A protein surface rich in charged side chains is hard to bind, because each polar group buried at the interface gives up water and needs a partner in return. This site on peptidyl-tRNA hydrolase posed that problem to an antibody Fv: it was mostly helical, with glutamates and lysines scattered around small nonpolar patches. All structures and outcomes here were predicted by a model, and none was tested experimentally.

Target sequence: MKQVIAARTDIGMGQGKLAAQVAHASLKAYEHTDDRAQRQWKQQGQKKVVVKASGERELYQIAEEAKAKGLPSGLIEDAGHTQLEPGTPTAVAVGPAADADVDEITGDLPLF

Starting Fv: VH: QVQLVQSGAEVKKPGSSVKVSCKASGYTFTDYIINWVRQAPGQGLEYLGIIFIIRGRTNYNEKFKGRVTITADKSTSTAYMELSSLRSEDTAVYYCARVRLLDEDDEEGKEVWGQGTMVTVSS VL: DVVMTQSPLSLPVTLGQPASISCRSSQSLLDKDGNTLLYWFQQRPGQSPRRLIYQVSNRDSGVPDRFSGSGSGTDFTLKISRVEAEDVGVYYCMQDSQLPKTFGQGTKLEIK

A model of the two together, with the target as the first chain:
């Protein structure tokens, strides 16, 4: 099992902001995951992979793809970044779920 | 202006295939997704499937899985829906639609439908 | 699949009078984020469908305020406060809470 988090590269997030947004997305997707899958992922070491997304439209498409496959997801918006409007999406997580299922959505995105 | 223009009406025999085209203009084709929906005469709307243009990924209604193939050509900004093993109950108007990625999106992100393509399956 | 049931299926209305269309889902349309994913579409004669209402009660841009949506759980209503000639057509509810997306049978609104 794994979770993949796509984070935007077009808005120049600093390393600390990026890390925080990835963490928010990971938690939100986990909270949308059923109890059995949550326990299994935790027991396996909570594998996470961070990938690049080209912009907000790609983040929305990834979220919609996850919904279409019935996979847990979490889209995160920046609530108070000074350069971004409130509600600007910054990251989306898919999973935790079977590796093959997550790869169908995110497998061709470049690693961070 | 955002526009989706579909190919013309078709008359097909049972057991054959049909491929409907949907040419997009007025926006960045890879920024959005395309749904396909059909409407049999005197009937309601029925979802066929979706294509995520940026990576060419698809999701199909299980009712049509194995018979429907949705593709896109980024170089021509054109989506395609192919339905195989046609039956008389596949007679319908087939629509492509660019759907909103976010419900409260602005005018640029508005939902746009093609004009529809009538497919008639008769022996 | 989530079954969407509309009533009435045929709705003759006198010009200038109110109209009301009911939609019932076979299960709750509430998602994990607290949104109710119920939508209304209009299809005028000879035209493609058009989204009117999203998430129960929110009008799309350019939709006249004589259209309103309400409801919760499994029971939803579209109202037209004063029917105009341009309102002739078929109205569909649609759910997007579970795959596949499913539509009601449609309600044909006609001027008597």
């Amino acid at each position: 099992m794994k979770q993949v988090i796509a984070a935007r590269t077009d808005i120049g997030m600093g390393q600390g902001k990026l890390a925080a947004q990835v963490a928010h997305a990971s938690l939100k997707a986990y909270e949308h995951t059923d109890d059995r899958a949550q326990r299994q992922w935790k027991q396996q070491g909570q594998k996470k992979v961070v990938v690049k997304a080209s912009g907000e439209r790609e983040l929305y498409q990834i979220a919609e793809e996850a919904k279409a496959k019935g996979l847990p997801s979490g889209l995160i918006e920046d609530a108070g970044h000074t350069q971004l409007e409130p509600g600007t999406p910054t990251a989306v997580a898919v999973g935790p779920a079977a590796d093959a299922d997550v790869d169908e959505i995110t497998g061709d995105l470049p690693l961070f | 202006q955002v526009q989706l223009v579909q190919s013309g009406a078709e008359v097909k025999k049972p057991g054959s295939s049909v491929k409907v085209s949907c040419k997009a203009s007025g926006y960045t084709f890879t920024d959005y997704i395309i749904n396909w929906v059909r409407q049999a005469p005197g009937q309601g709307l029925e979802y066929l499937g979706i294509i995520f243009i940026i990576r060419g990924r698809t999701n199909y209604n299980e009712k049509f899985k194995g018979r429907v193939t949705i593709t896109a050509d980024k170089s021509t900004s054109t989506a395609y829906m192919e339905l195989s093993s046609l039956r008389s109950e596949d007679t319908a108007v087939y629509y492509c639609a660019r759907v909103r990625l976010l419900d409260e999106d602005d005018e640029e992100g508005k939902e746009v439908w093609g004009q529809g393509t009538m497919v008639t399956v008769s022996s | 699949d989530v079954v969407m049931t509309q009533s009435p299926l045929s709705l003759p209305v006198t010009l200038g009078q109110p109209a009301s269309i009911s939609c019932r889902s076979s299960q709750s349309l509430l998602d994990k984020d607290g949104n109710t994913l119920l939508y209304w579409f209009q299809q005028r004669p000879g035209q493609s469908p058009r989204r009117l209402i999203y998430q129960v009660s929110n009008r799309d841009s350019g939709v006249p305020d004589r259209f309103s949506g309400s409801g919760s759980g499994t029971d939803f209503t579209l109202k037209i406060s004063r029917v105009e000639a341009e309102d002739v057509g078929v109205y569909y509810c649609m759910q997007d809470s579970q795959l596949p997306k499913t539509f009601g049978q449609g309600t044909k609104l006609e001027i008597k």

Numbering runs sequentially along each chain. Antibody residues are marked heavy or light, and all others belong to the target. Each mutant was built on, and compared with, the best design so far, called the template.

## Mutant 1: heavy R57K

Heavy R57, in CDR-H2, lay against E65 and E104, hydrogen-bonded to the E104 backbone and formed a salt bridge with D108. With lysine there, the mutant came out behind in the prediction and was set aside.

Lysine kept the polar bonds but no longer rested on E104. In CDR-H1, heavy D31 lost its backbone bond to Q61, and heavy Y32 let go of target R57. Since the charge was conserved, these lost contacts were the likelier cost.

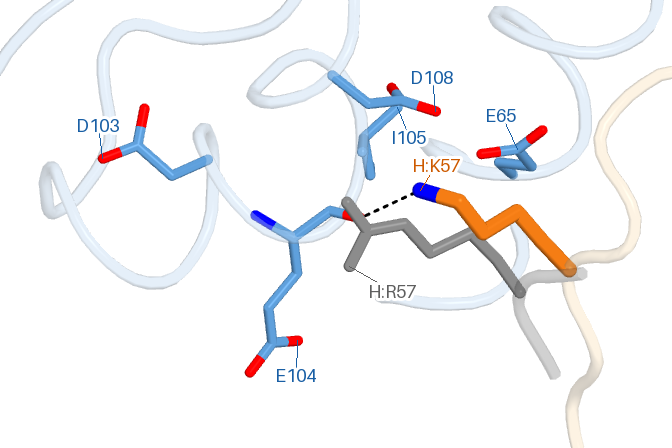
Heavy R57K near E65, E104 and D108, with the old side chain in gray, the new one in orange and target residues in blue. In every panel, a dashed line is a polar contact in that particular model; a bond that most other predictions lack is treated as absent in the text.

## Mutant 2: heavy F52L and I54R

Both changes fell in CDR-H2, where heavy F52 covered Q61, E64, E65 and A68, and heavy I54 touched E58 and Q61. The pair scored far below the template and was dropped.

The model could not place this antibody reliably, so there were no new contacts to interpret. Leucine may have been a poor substitute for the broad ring, or arginine may have crowded the helix, but the effects could not be separated.

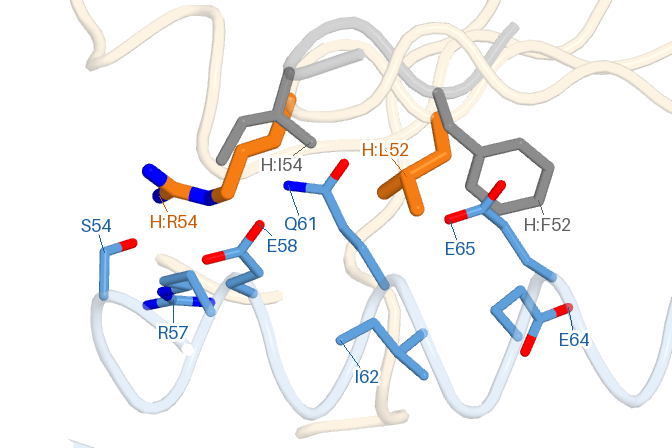
Heavy F52L and I54R, superimposed on the template's pose beside target R57, E58, Q61, E64 and E65.

## Mutant 3: heavy L101W

Tryptophan replaced heavy L101, a CDR-H3 residue nestled against Y60 and Q61. This was expected to hurt badly, and leucine stayed.

No dependable binding geometry emerged. The rigid indole was probably too large for the space that leucine occupied along the helix.

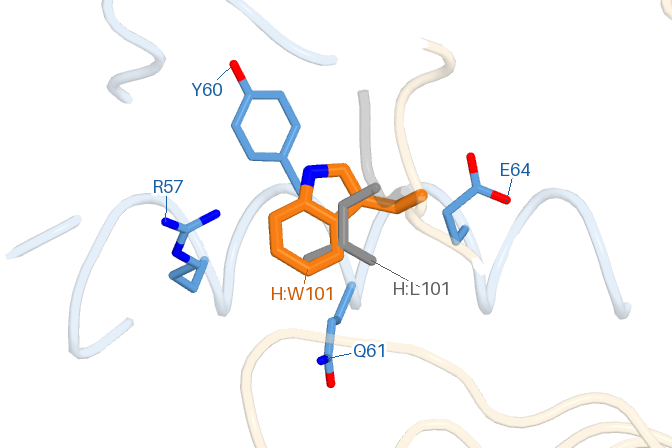
Heavy L101W with target R57, Y60, Q61 and E64.

## Mutant 4: heavy I53T and light S97I

Heavy I53 in CDR-H2 only grazed Q61, while light S97 in CDR-L3 had no consistent partner on the target. Changed to threonine and isoleucine respectively, they came out ahead in the prediction, and both entered the template.

Heavy T53 hydrogen-bonded to Q61 through side chain and backbone, whereas light I97 merely brushed K67. Heavy I54 added a backbone bond to Q61 and contact with target R57. Heavy D31 traded its bond to Q61 for a salt bridge with target R57, which heavy Y32 released. Better pairing of the glutamine's amide seemed the likeliest benefit, although neither change was tried alone.

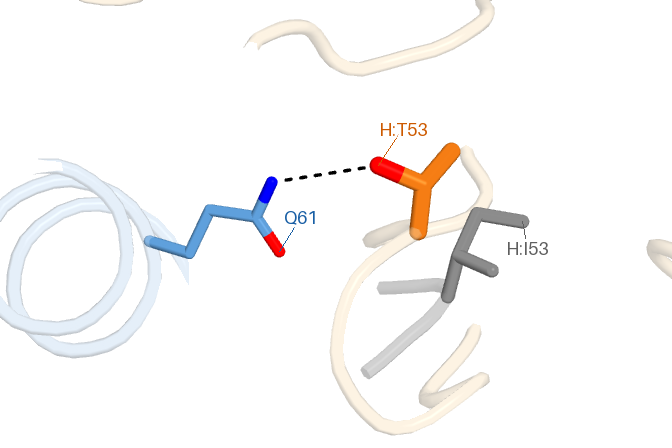
Heavy I53T next to Q61.

## Mutant 5: heavy R57K on the new template

Lysine was tried again at heavy R57, which now touched E65 and bonded to D108 and the E104 backbone without lying against E104. This time the mutant scored above the template and replaced it.

Lysine reproduced those contacts, and a close approach between the like charges of heavy R100 and target R57 disappeared. Plausibly, arginine no longer had extra packing to lose, so a little electrostatic relief tipped the balance. The value of the change depended on its background.

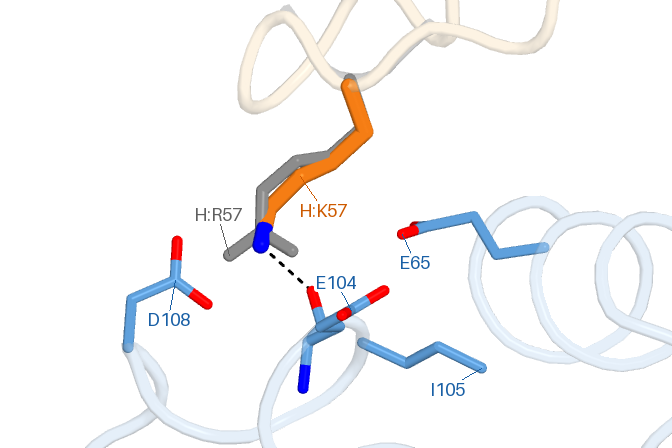
Heavy R57K among E65, E104, I105 and D108.

## Mutant 6: light L99S

Light L99, which rested on A68 from CDR-L3, became serine. The change was expected to help and was carried forward.

Serine still touched A68 and no other contacts changed, leaving the gain unexplained. A small polar group may simply have suited a spot where alanine offered leucine little surface to cover.

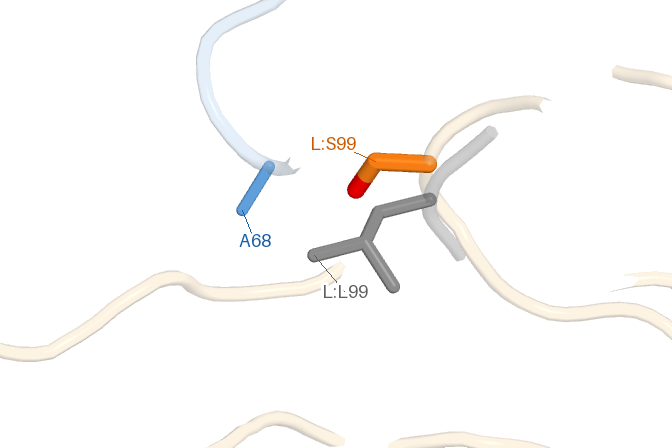
Light L99S beside A68.

## Mutant 7: heavy F52K

The ring of heavy F52, now spanning Q61, E64 and E65, was exchanged for lysine. The mutant fell far behind in the prediction and was discarded.

Its position on the target was too uncertain to read. Although nearby glutamates might seem to invite a positive charge, the ring had probably been lying on their hydrocarbon stems, which a thin, flexible lysine would cover poorly.

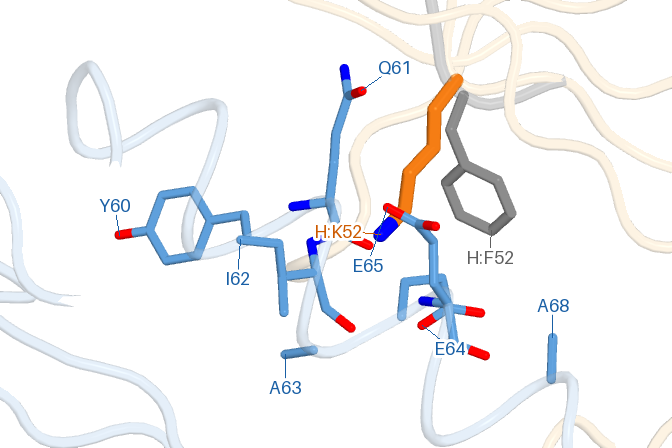
Heavy F52K, overlaid on the template's pose near Q61, E64, E65 and A68.

## Mutant 8: heavy L101I and light D96Y

Isoleucine replaced heavy L101, which touched Y60, Q61 and E64. Tyrosine replaced light D96, which held K67 by a salt bridge and a backbone bond but sat near the like charge of E64. Together they scored about level with the template, and neither was kept.

Heavy I101 reached only Y60. Light Y96 hydrogen-bonded to E64, leaned on E64 and K67, and retained the backbone bond but not the salt bridge. Light S99 gained a bond to the A68 backbone, while light D33 lost a salt bridge with K28. Gains and losses may have cancelled.

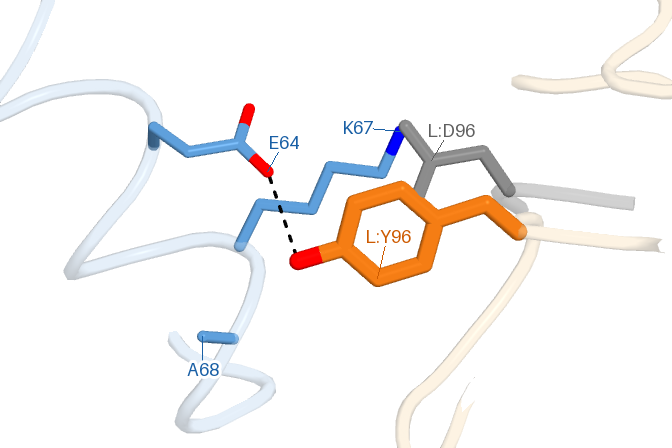
Light D96Y with E64, K67 and A68.

## Mutant 9: heavy K57H

Histidine took the place of heavy K57, which lay on E65, bonded to the E104 backbone and paired with D108. This mutant came out ahead in the prediction and became the template.

Heavy H57 hydrogen-bonded to E65 and D108 and fitted against E65 and I105. Lysine's salt bridge was gone, as was one between heavy R55 and E65. A compact ring combining packing with directed hydrogen bonds apparently mattered more here than a full positive charge.

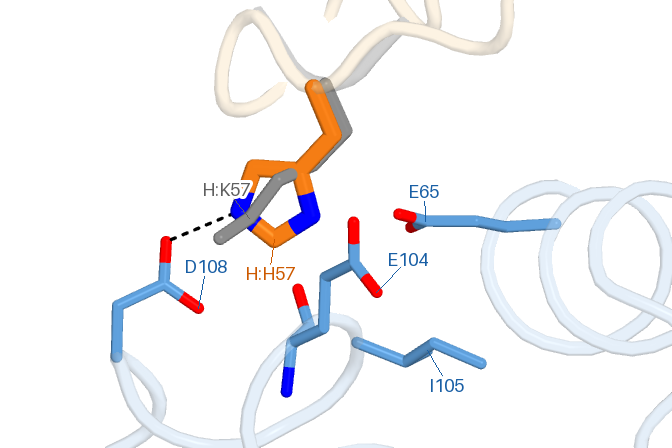
Heavy K57H amid E65, E104, I105 and D108.

## Mutant 10: heavy H57Y

Heavy H57, bridging E65 and D108 while touching I105, was next changed to tyrosine. The result scored far below the template, so histidine remained.

Tyrosine kept only the packing against E65. Heavy R55 regained its salt bridge with E65 but stopped resting on D108, and heavy F52 reached A68. An aromatic ring alone seemed insufficient, probably because the longer phenol could not put a polar atom where the imidazole nitrogens had been.

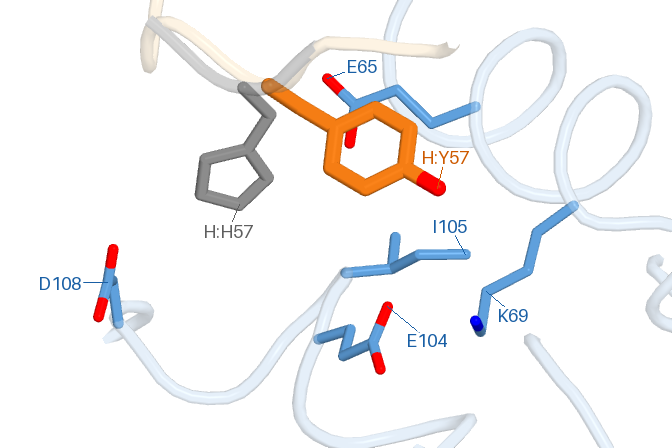
Heavy H57Y with E65, K69, E104, I105 and D108.

## Mutant 11: heavy F52I and light D96F

Heavy F52, lying across Q61, E64 and E65, became isoleucine, and light D96, the salt-bridge partner of K67, became phenylalanine. The combination was expected to hurt and was not adopted.

Heavy I52 missed E64. Light F96 kept the backbone bond to K67 and touched A68, but had no charge to pair. Heavy L101 left Y60, heavy R100 pressed against the like-charged target R57, and heavy R55 moved a hydrogen bond from the backbone of I105 to that of D108. Thinner coverage of the helix was a plausible cause, though neither change could be blamed alone.

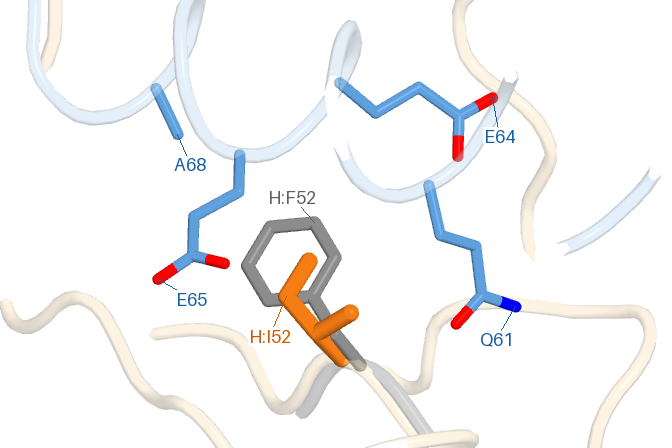
Heavy F52I facing Q61, E64, E65 and A68.

## Mutant 12: heavy T58A and light S99M

Heavy T58 bonded through its backbone to K69, and light S99 touched A68. Substituting alanine and methionine respectively made little difference to the prediction, and the template stood.

Heavy A58 only skimmed K69, while light M99 still met A68. Unless the changes offset each other, the bond to K69 probably contributed little.

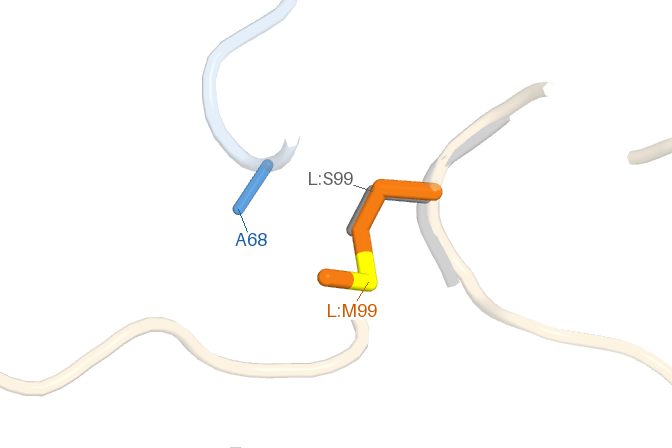
Light S99M beside A68.

## Mutant 13: light K32Y

In CDR-L1, light K32 lay against target H32 and hydrogen-bonded to its backbone. A tyrosine there scored about the same as the template and was not retained.

It made the same contacts, although light D33 lost its bond to target H32. The lysine's charge therefore appeared dispensable.

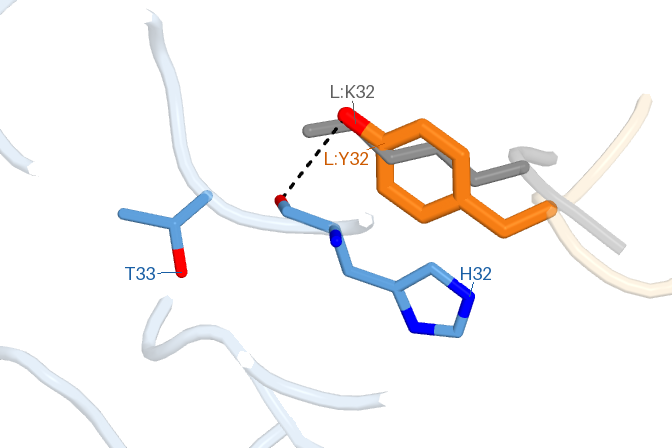
Light K32Y near target H32 and T33.

## Mutant 14: heavy D31R

Arginine reversed the charge of heavy D31, which rested against target R57. The mutant came out roughly even in the prediction, leaving the template unchanged.

Heavy R31 still touched target R57 despite their like charges. The aspartate had no salt bridge to lose in this template, and water may have screened the repulsion.

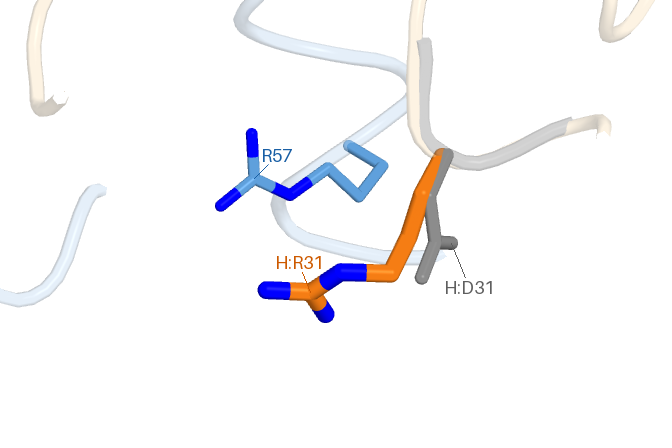
Heavy D31R next to target R57.

## What the predictions favored

Mutant 9 was the best design overall and scored far above the start, with a confidently predicted interface. It carried heavy I53T and R57H with light S97I and L99S.

Final Fv: VH: QVQLVQSGAEVKKPGSSVKVSCKASGYTFTDYIINWVRQAPGQGLEYLGIIFTIRGHTNYNEKFKGRVTITADKSTSTAYMELSSLRSEDTAVYYCARVRLLDEDDEEGKEVWGQGTMVTVSS VL: DVVMTQSPLSLPVTLGQPASISCRSSQSLLDKDGNTLLYWFQQRPGQSPRRLIYQVSNRDSGVPDRFSGSGSGTDFTLKISRVEAEDVGVYYCMQDIQSPKTFGQGTKLEIK

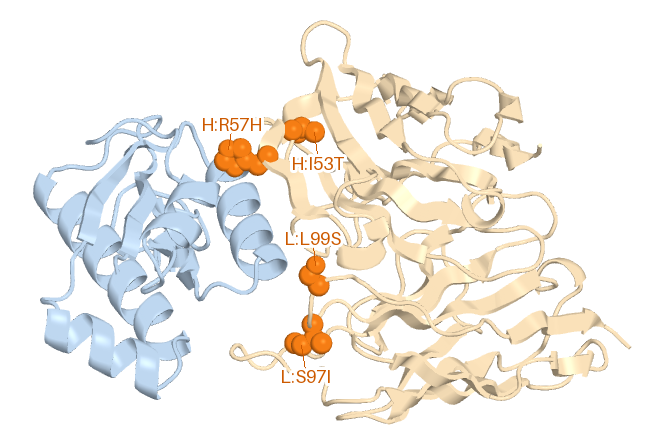
The final complex, with the target in pale blue, the antibody in pale orange and side chains that differ from the start as orange spheres.

The modelled interface rested chiefly on CDR-H2 and CDR-H3 covering the target helix from R57 to K69. The predictions favored phenylalanine at heavy 52 across Q61, E64 and E65, and a medium aliphatic residue at heavy 101 against Y60. Around Q61 they favored a small hydrogen-bonding threonine at heavy 53, tested only alongside light I97, with heavy I54 packed beside it. At heavy 57, histidine best linked E65 to D108, while heavy R55, never varied, paired with E58 and D108.

Elsewhere, serine was preferred to leucine at light 99, though methionine was tolerated in a double mutant, and heavy 31 and light 32 accepted very different side chains. The predictions argued against lysine at heavy 52, tryptophan at heavy 101 and tyrosine at heavy 57, and every mutant lacking the heavy F52 ring fell behind. For all the charge on this surface, they favored close fit and well-placed hydrogen bonds over simply supplying the opposite charge.